# Redesigning a minibinder for a DUF2336 protein

The target is a DUF2336 domain-containing protein from Alphaproteobacteria.

Target sequence: MRNRAGFNSQDWKVAYNQVKALSDRKQLDDRALIRFARFGYGHHTAAALTMLLRVGPEVFVKWLAMQDYVAITVALRALGIQPDLFEAMIASMPWRDLPSQADLQNVRRRFEALSKDEAVGIFELWRTHAFRRRLPNEDVVGAA

Starting binder: MTLREVMEELRSSSKEEAIRLAEEYADELADSGFFFGSSFGDVDDPVNQERYEAFTALIFFLYRIKRQ

Predicted structure:
């Protein structure tokens, strides 16, 4: 049963290293991401997204700890994640607290209302002011 | 400095000034501790939550105003 809510630092370390190994071998693709999300491997899903978004490992962890549905929705839309996969990802992520039904409804509405172009623009602003400016060598999401 | 005070200043500014101020405030809130250090470590602290909410609001403000 996938009733666990909350981030686990040991599970994160294991998942991050496993996903990094896939990424280093150029095997981190949409199929791997789909498997992680569909099987409820929430820490692997978060680690894969961290690498695909090219953000530091602490960034995604802080989004989960802050229950930042907005940031994660924007990020997933910017990556072009399909709606059914988006729902599987949100349901399986190691949120600090389990999302309420109202949270899930609001997340779905936001994802549906947000275009990919808007999400990319917002994410690039986040990079400028929070991530990119402080990282040594970076491409923006989708090879800006 | 509260989000309300920041937004009042932005509304009273020209487009160009509002962009500069919003970027400056966003940079201050995004201090390396927010994303790269431990200064944002207690997510239950209302002050850290308020800073995070202000940062998010400023990013959406910047997106909208830069497209006008």
């Amino acid at each position: 049963m996938r009733n666990r809510a909350g981030f686990n630092s040991q599970d994160w370390k294991v998942a991050y290293n496993q996903v990094k190994a896939l990424s280093d071998r150029k095997q981190l693709d949409d199929r791997a991401l789909i498997r992680f999300a569909r099987f409820g491997y929430g820490h692997h899903t978060a680690a894969a997204l961290t690498m695909l978004l090219r953000v530091g490992p602490e960034v995604f962890v802080k989004w989960l700890a802050m229950q930042d549905y907005v940031a994660i929705t924007v990020a997933l839309r910017a990556l072009g994640i399909q709606p059914d996969l988006f729902e599987a990802m949100i349901a399986s992520m190691p949120w600090r607290d389990l999302p309420s039904q109202a949270d899930l409804q609001n997340v779905r509405r936001r994802f549906e209302a947000l275009s990919k172009d808007e999400a990319v623009g917002i994410f690039e602003l986040w990079r400028t002011h929070a991530f990119r400016r402080r990282l040594p060598n970076e491409d923006v999401v989708g090879a800006a | 400095m509260t989000l309300r005070e920041v937004m009042e200043e932005l509304r009273s500014s020209s487009k160009e000034e509002a962009i500069r101020l919003a970027e400056e405030y966003a940079d201050e809130l995004a201090d390396s501790g927010f994303f790269f250090g431990s200064s944002f470590g207690d997510v239950d602290d209302p002050v850290n939550q308020e800073r995070y909410e202000a940062f998010t609001a400023l990013i959406f403000f910047l997106y909208r105003i830069k497209r006008q």

Every structure and outcome here is a computed prediction, and none has been checked by experiment.

## A26G

The binder's A26, in helix 2, rests against the target's H129. When you put A26G into the binder, predicted affinity falls, and the design has no reliable placement on the target. Glycine removes the methyl group and makes a helix more flexible, either of which could hurt. The starting design stays.

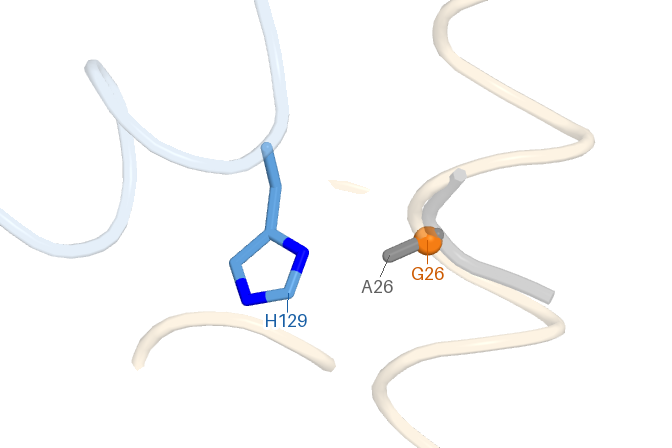
A26G beside the target's H129, with the old side chain in gray, the new one in orange and target residues in blue. These views use one predicted model apiece and draw its polar contacts as dashes; only those that persist from model to model count as bonds in the text.

## G37I, I59V and F60L

The binder's loop residue G37 makes a backbone hydrogen bond to the target's K62. In helix 3, I59 touches the target's L125, W126 and H129, while F60 meets V70, V74 and I122.

As long as these changes are included, the binder is predicted to fall far short of the starting design, so they are dropped. Its position becomes uncertain. A stiffer loop or smaller hydrophobic side chains could be responsible.

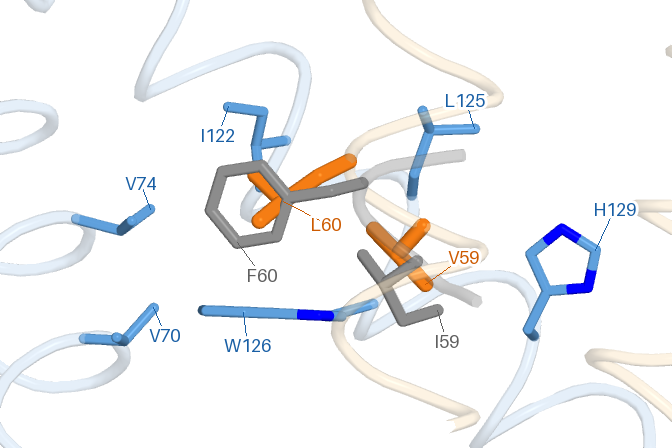
I59V and F60L with the target's V70, V74, I122, L125, W126 and H129.

## A30K, L62V and Y63F

The binder's A30, in helix 2, touches the target's A130. In helix 3, L62 grazes the target's L125 and H129, and Y63 lies against E118, G121, I122 and L125.

In the model, this trio appears to compromise binding severely and is discarded. No dependable complex emerges. Lysine may be too long for a spot that alanine fills, but the three effects can't be separated.

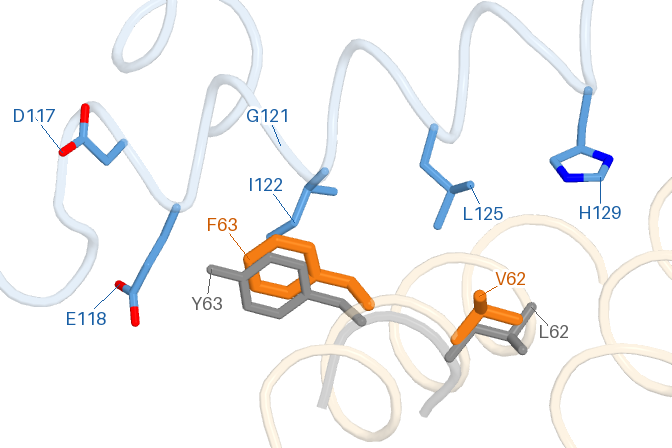
Y63F and L62V near the target's E118, G121, I122, L125 and H129.

## T56N

The binder's T56 sits in helix 3 without a lasting target contact. Incorporating T56N is predicted to boost affinity greatly, making this the best design so far.

N56 forms a hydrogen bond with the target's W126, although the binder's Y63 loses touch with the target's L125. Asparagine reaches farther than threonine, and its amide oxygen can accept a bond from tryptophan's ring NH, which probably explains the gain.

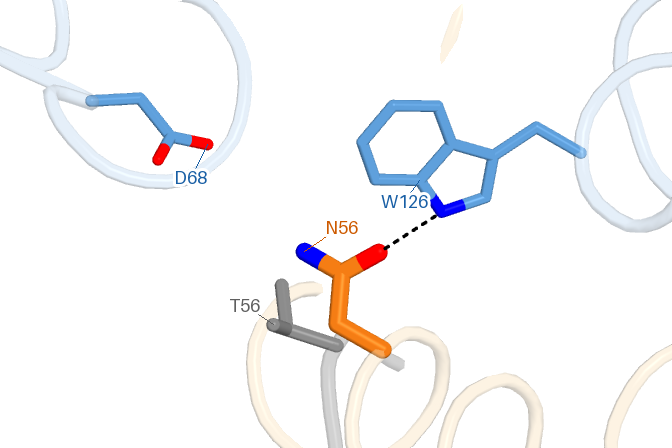
T56N with the target's D68 and W126.

## I59L

The binder's I59 nestles against the target's L125, W126 and H129. Now, when it comes to I59L, predicted binding gets much worse, and isoleucine stays.

The model can no longer settle on a binding arrangement. Leucine has the same atoms as isoleucine but branches one carbon farther from the backbone, so this spot appears sensitive to shape.

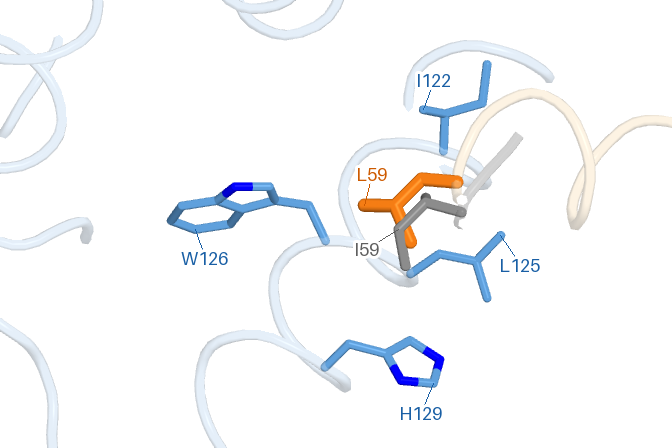
I59L among the target's I122, L125, W126 and H129.

## S38W, I59M and F60L

The binder's loop residue S38 has no regular partner. I59 touches the target's L125, W126 and H129, and F60 now meets only I122.

So here's the deal with this variant: it is expected to bind far worse than the best design so far, and is set aside. Its placement is unclear. Tryptophan may crowd the loop, or the helix 3 replacements may fit poorly.

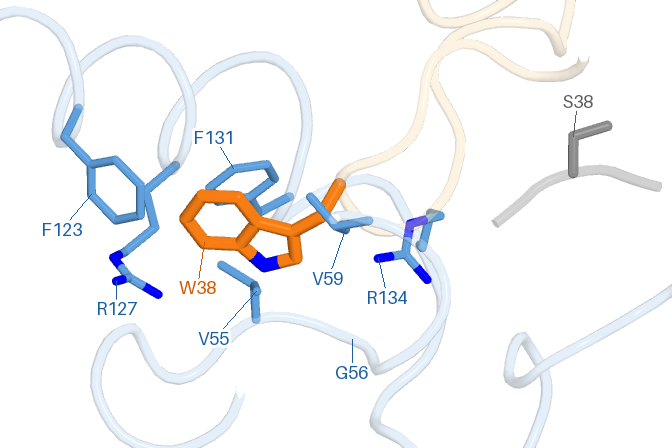
S38W near the target's V59, F123, R127 and F131, with the two designs superimposed.

## F40D, V43A and N56T

In the binder's loop, F40 brushes the target's K62 and V43 leans on M66. The binder's N56 holds its hydrogen bond to the target's W126. When you put all three changes in, computed affinity falls, so none is kept.

D40 gains a backbone hydrogen bond to the target's K62, but A43 only skims A65, M66 and R96. T56 loses the W126 bond, and the binder's D31 loses a salt bridge to the target's R133. Undoing T56N is a plausible cause, though it isn't isolated here.

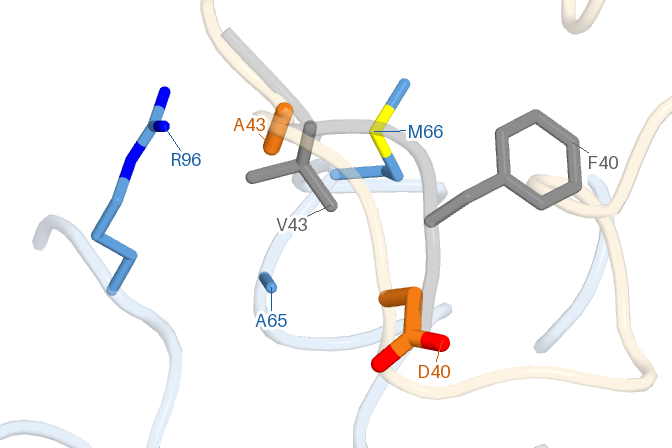
V43A and F40D with the target's A65, M66 and R96.

## S38P, F40G and N48Y

Neither the binder's S38 nor its N48, in helix 3, has a steady partner, and F40 makes only glancing contact with the target's K62. With these changes included, the binder is predicted to outbind the best design so far, and all three carry forward.

P38 meets the target's E138, Y48 lies against M66, and G40 still just brushes K62. The backbone bond to K62 from the binder's F34 gives way to one from G41. Proline and glycine may reshape the loop while tyrosine covers a hydrophobic methionine, but no one change can claim the credit.

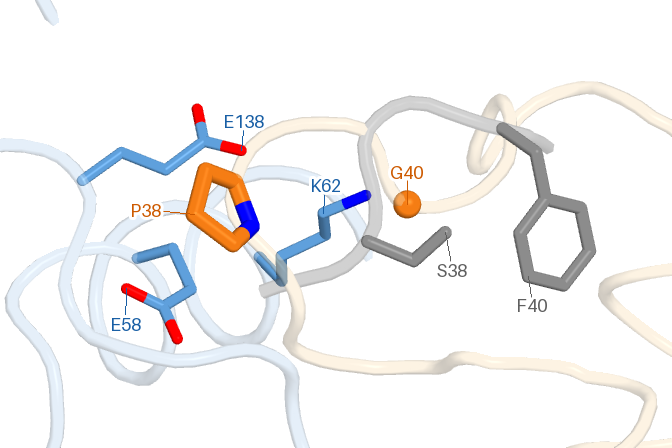
F40G and S38P with the target's E58, K62 and E138, with the two designs superimposed.

## F35Y, G37S and Y63K

The binder's loop residues F35 and G37 both graze the target's K62, and G37 also grazes E58. The binder's Y63 rests on the target's E118, G121 and I122. In the model, this set appears to damage binding badly and is not kept.

Y35 and S37 make only light contacts, while K63 keeps tyrosine's partners and adds the target's L125. The binder's D27 loses a salt bridge to the target's R133, but the contacts don't clearly explain so large a drop.

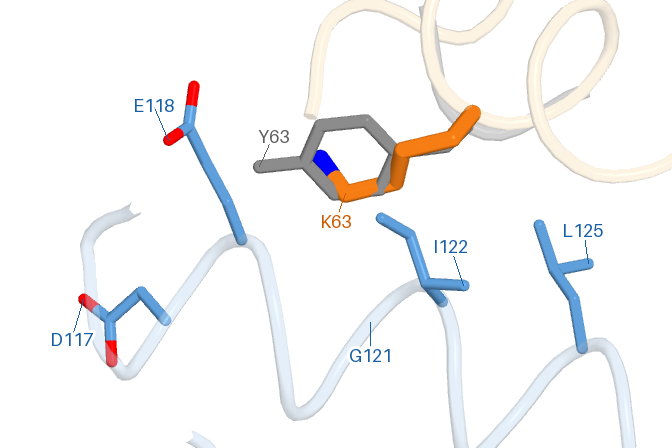
Y63K with the target's D117, E118, G121, I122 and L125.

## F36Y

The binder's loop residue F36 is surrounded by the target's V59, K62, W63, A130 and F131. Incorporating F36Y is predicted to leave affinity about the same, so phenylalanine stays.

Y36 keeps those neighbors and forms a hydrogen bond to the target's W63, while the binder's Y52 loses its own bond to that residue. Trading one bond for another may leave little net gain.

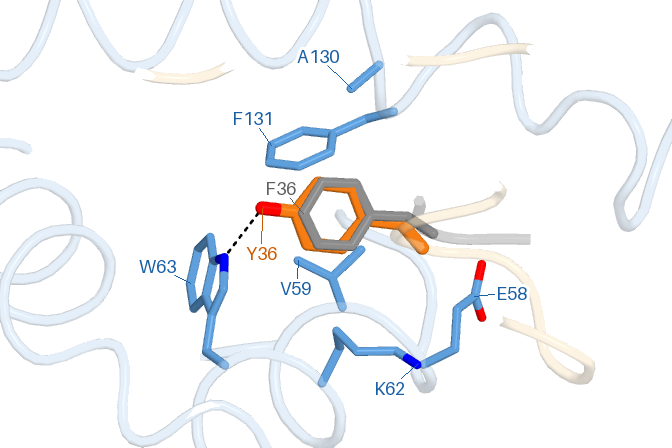
F36Y among the target's V59, K62, W63, A130 and F131.

## F34Y

The binder's F34, also in the loop, touches the target's L135. When it comes to F34Y, modelled binding gets better, and this becomes the best design so far.

Y34 leaves L135 and only skims the target's K62, and the binder's D27 and D31 lose their salt bridges to the target's R133. These contacts don't account for the improvement.

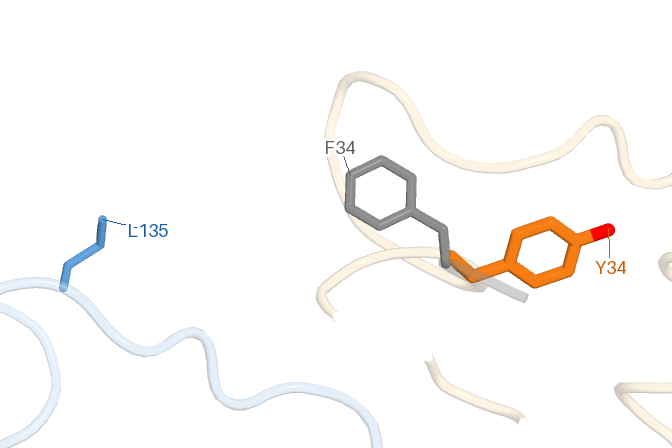
F34Y with the target's L135.

## V43I, I59Y and Y63Q

The binder's V43 sits against the target's K62 and M66. Its I59 meets the target's L125, W126 and H129, and its Y63 meets E118, G121 and I122.

Here's the deal with this variant: it is predicted to bind far worse, and is dropped. It finds no convincing position. Given the I59L result, a bulky ring at 59 is a reasonable suspect, though the other changes may contribute.

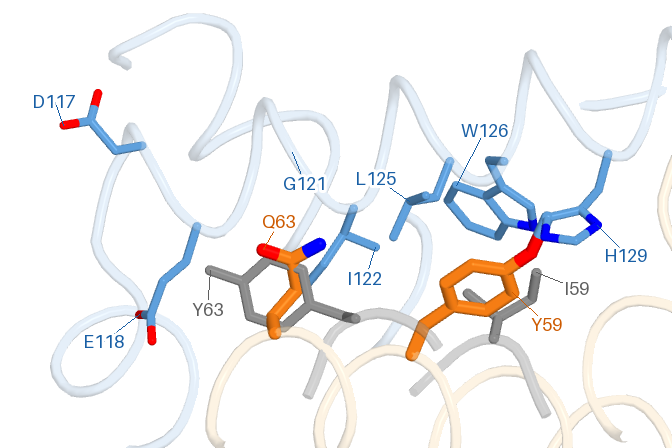
I59Y and Y63Q with the target's E118, G121, I122, L125, W126 and H129.

## E23Y, D44N and I59Q

The binder's E23, in helix 2, touches the target's H129, and its loop residue D44 forms a salt bridge with the target's R96. I59 still sits against the target's L125, W126 and H129.

When you put these changes into the binder, predicted affinity falls sharply, and none survives. The complex is too uncertain to read contacts from. Polar glutamine may suit the largely hydrophobic site around 59 poorly, but it isn't tested alone.

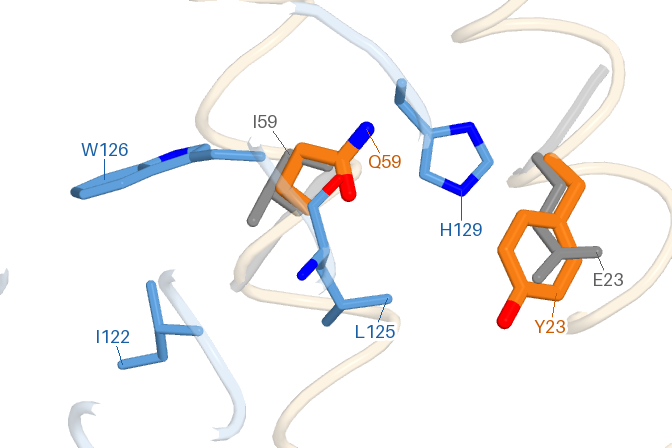
I59Q and E23Y near the target's I122, L125, W126 and H129, with the two designs superimposed.

## Y63M

The binder's Y63 covers the target's E118, G121 and I122. As long as Y63M is included, the binder is expected to track the best design so far closely, and tyrosine is retained.

M63 still reaches the target's E118 and I122. A long nonpolar side chain seems able to stand in for the ring, so the earlier losses involving position 63 probably don't reflect a strict need for tyrosine.

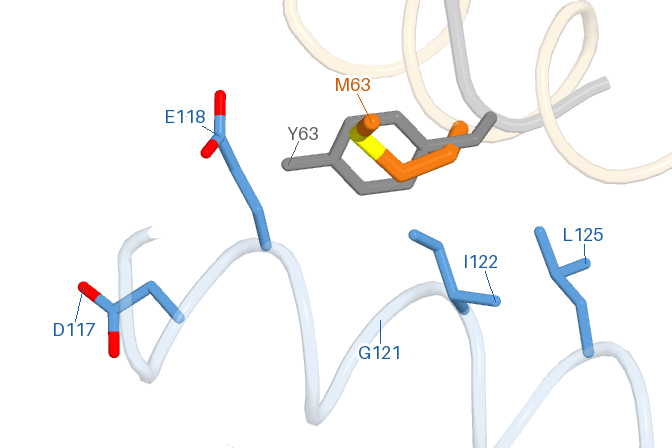
Y63M with the target's D117, E118, G121, I122 and L125.

## Y48V

The binder's Y48 lies against the target's M66. In the model, Y48V appears to compromise binding heavily, so tyrosine stays.

V48 hardly reaches M66, and the binder's F36 loses contact with the target's K62 and W63. Methionine pairs well with aromatic rings, and valine is probably too short to substitute. This suggests Y48 contributed to the earlier gain from three changes.

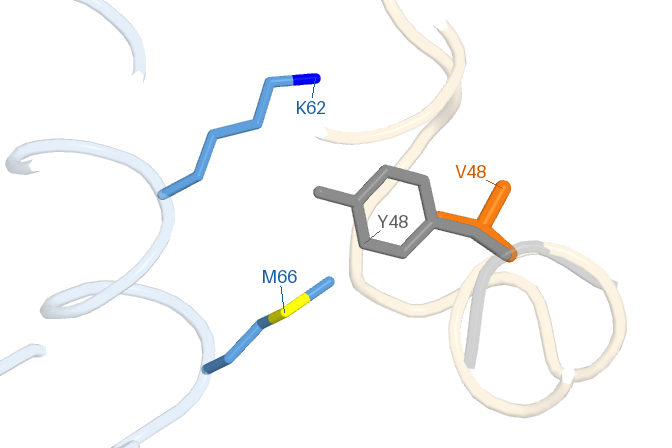
Y48V with the target's K62 and M66.

## D44N

The binder's D44 pairs its negative charge with the target's R96. Incorporating D44N is predicted to make little difference to affinity, and it isn't adopted.

N44 loses the salt bridge and only brushes R96. The charge pair seems to add little, perhaps because water competes for it. That points to E23Y or I59Q in the earlier design containing D44N.

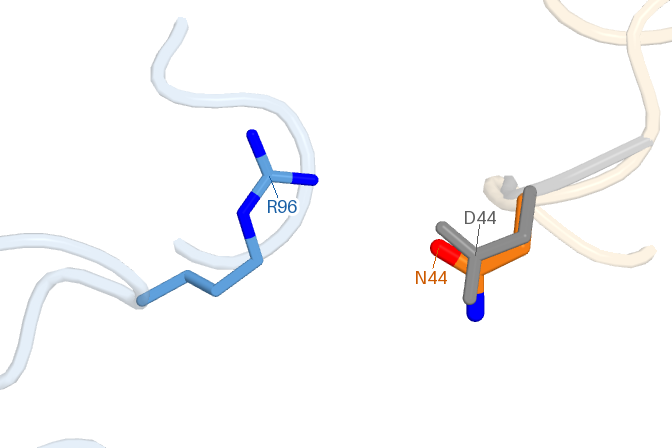
D44N beside the target's R96.

## I59V

The binder's I59 contacts the target's L125, W126 and H129. When it comes to I59V alone, computed binding stays about where it was, and isoleucine is kept.

V59 holds on to L125 and W126 but misses H129, which the binder's A26 now touches. Valine, like isoleucine, branches right next to the backbone, which may be why it fits where leucine doesn't. The earlier loss with I59V more likely came from G37I or F60L, although the surrounding binder has changed since.

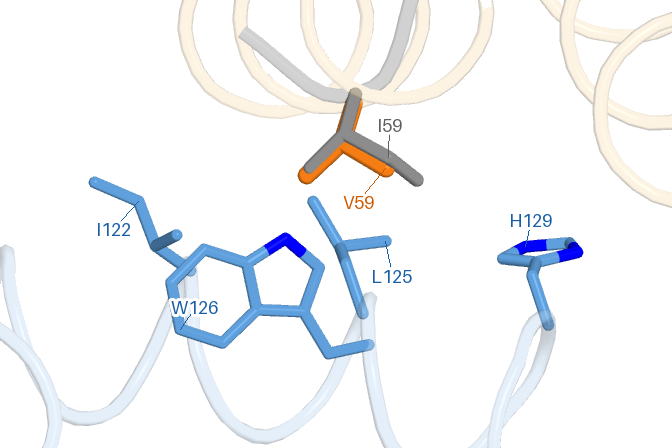
I59V among the target's I122, L125, W126 and H129.

## F60A

The binder's F60 rests on the target's I122. So here's the deal with the F60A variant: it is predicted to bind worse, and phenylalanine stays.

A60 has no lasting target contact. Removing the ring probably leaves a hydrophobic patch uncovered.

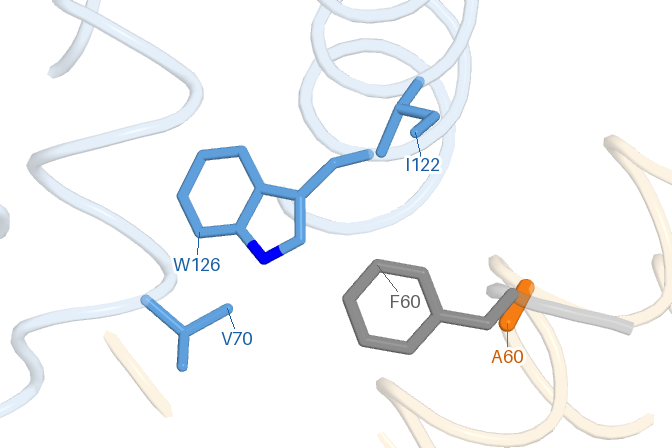
F60A with the target's V70, I122 and W126.

## G41D

The binder's loop residue G41 makes a backbone hydrogen bond to the target's K62. When you put G41D into the binder, predicted affinity falls steeply, so glycine remains.

D41 has no steady partner. The binder's F35 also loses its backbone bond to the target's K62, and F36 pulls away from K62 and W63. Glycine allows backbone angles that other residues resist, so aspartate may distort the loop.

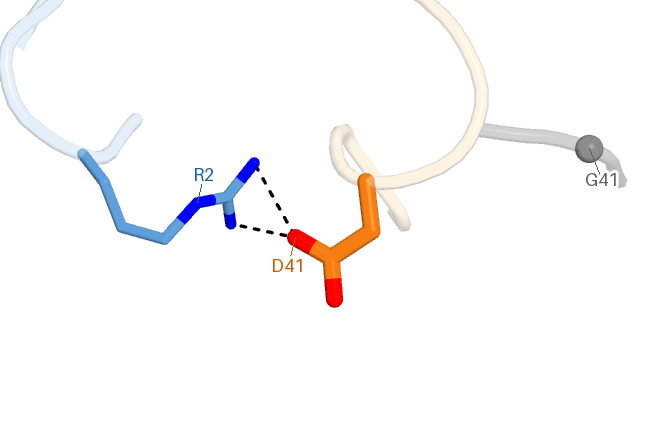
G41D with the target's R2, with the two designs superimposed.

## The final design

The best design overall carries F34Y, S38P, F40G, N48Y and T56N. It is predicted to bind far better than the starting design, with a confidently modelled interface.

Final binder: MTLREVMEELRSSSKEEAIRLAEEYADELADSGYFFGPSGGDVDDPVYQERYEAFNALIFFLYRIKRQ

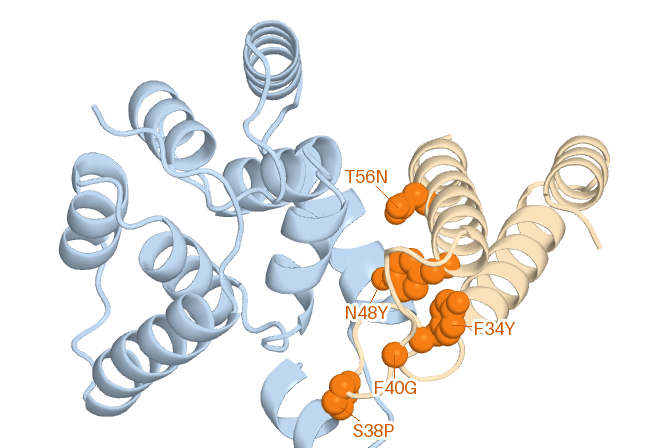
The whole final complex, with the target in pale blue, the binder in pale orange and side chains that differ from the start as orange spheres.

## What this target wants

On the binder's helix 3, the predictions favor asparagine at 56 to bond with the target's W126, and isoleucine or valine at 59 against L125 and W126. They also favor large side chains nearby: tyrosine at 48 over the target's M66, phenylalanine at 60 on I122, and tyrosine or methionine at 63 by E118 and I122. The binder's Y52 and F55 add contacts but were never varied.

In the binder's loop, the predictions favor an aromatic ring at 36 among the target's V59, W63 and F131, and glycine at 41, whose backbone joins that of F35 in bonding to the target's K62. Tyrosine is preferred at 34 for unclear reasons, while P38 and G40 are supported only together with Y48. The salt bridge from D44 looks optional.

The changes to avoid, by these predictions, are glycine at 26, aspartate at 41, leucine at 59, and small side chains at 48 or 60.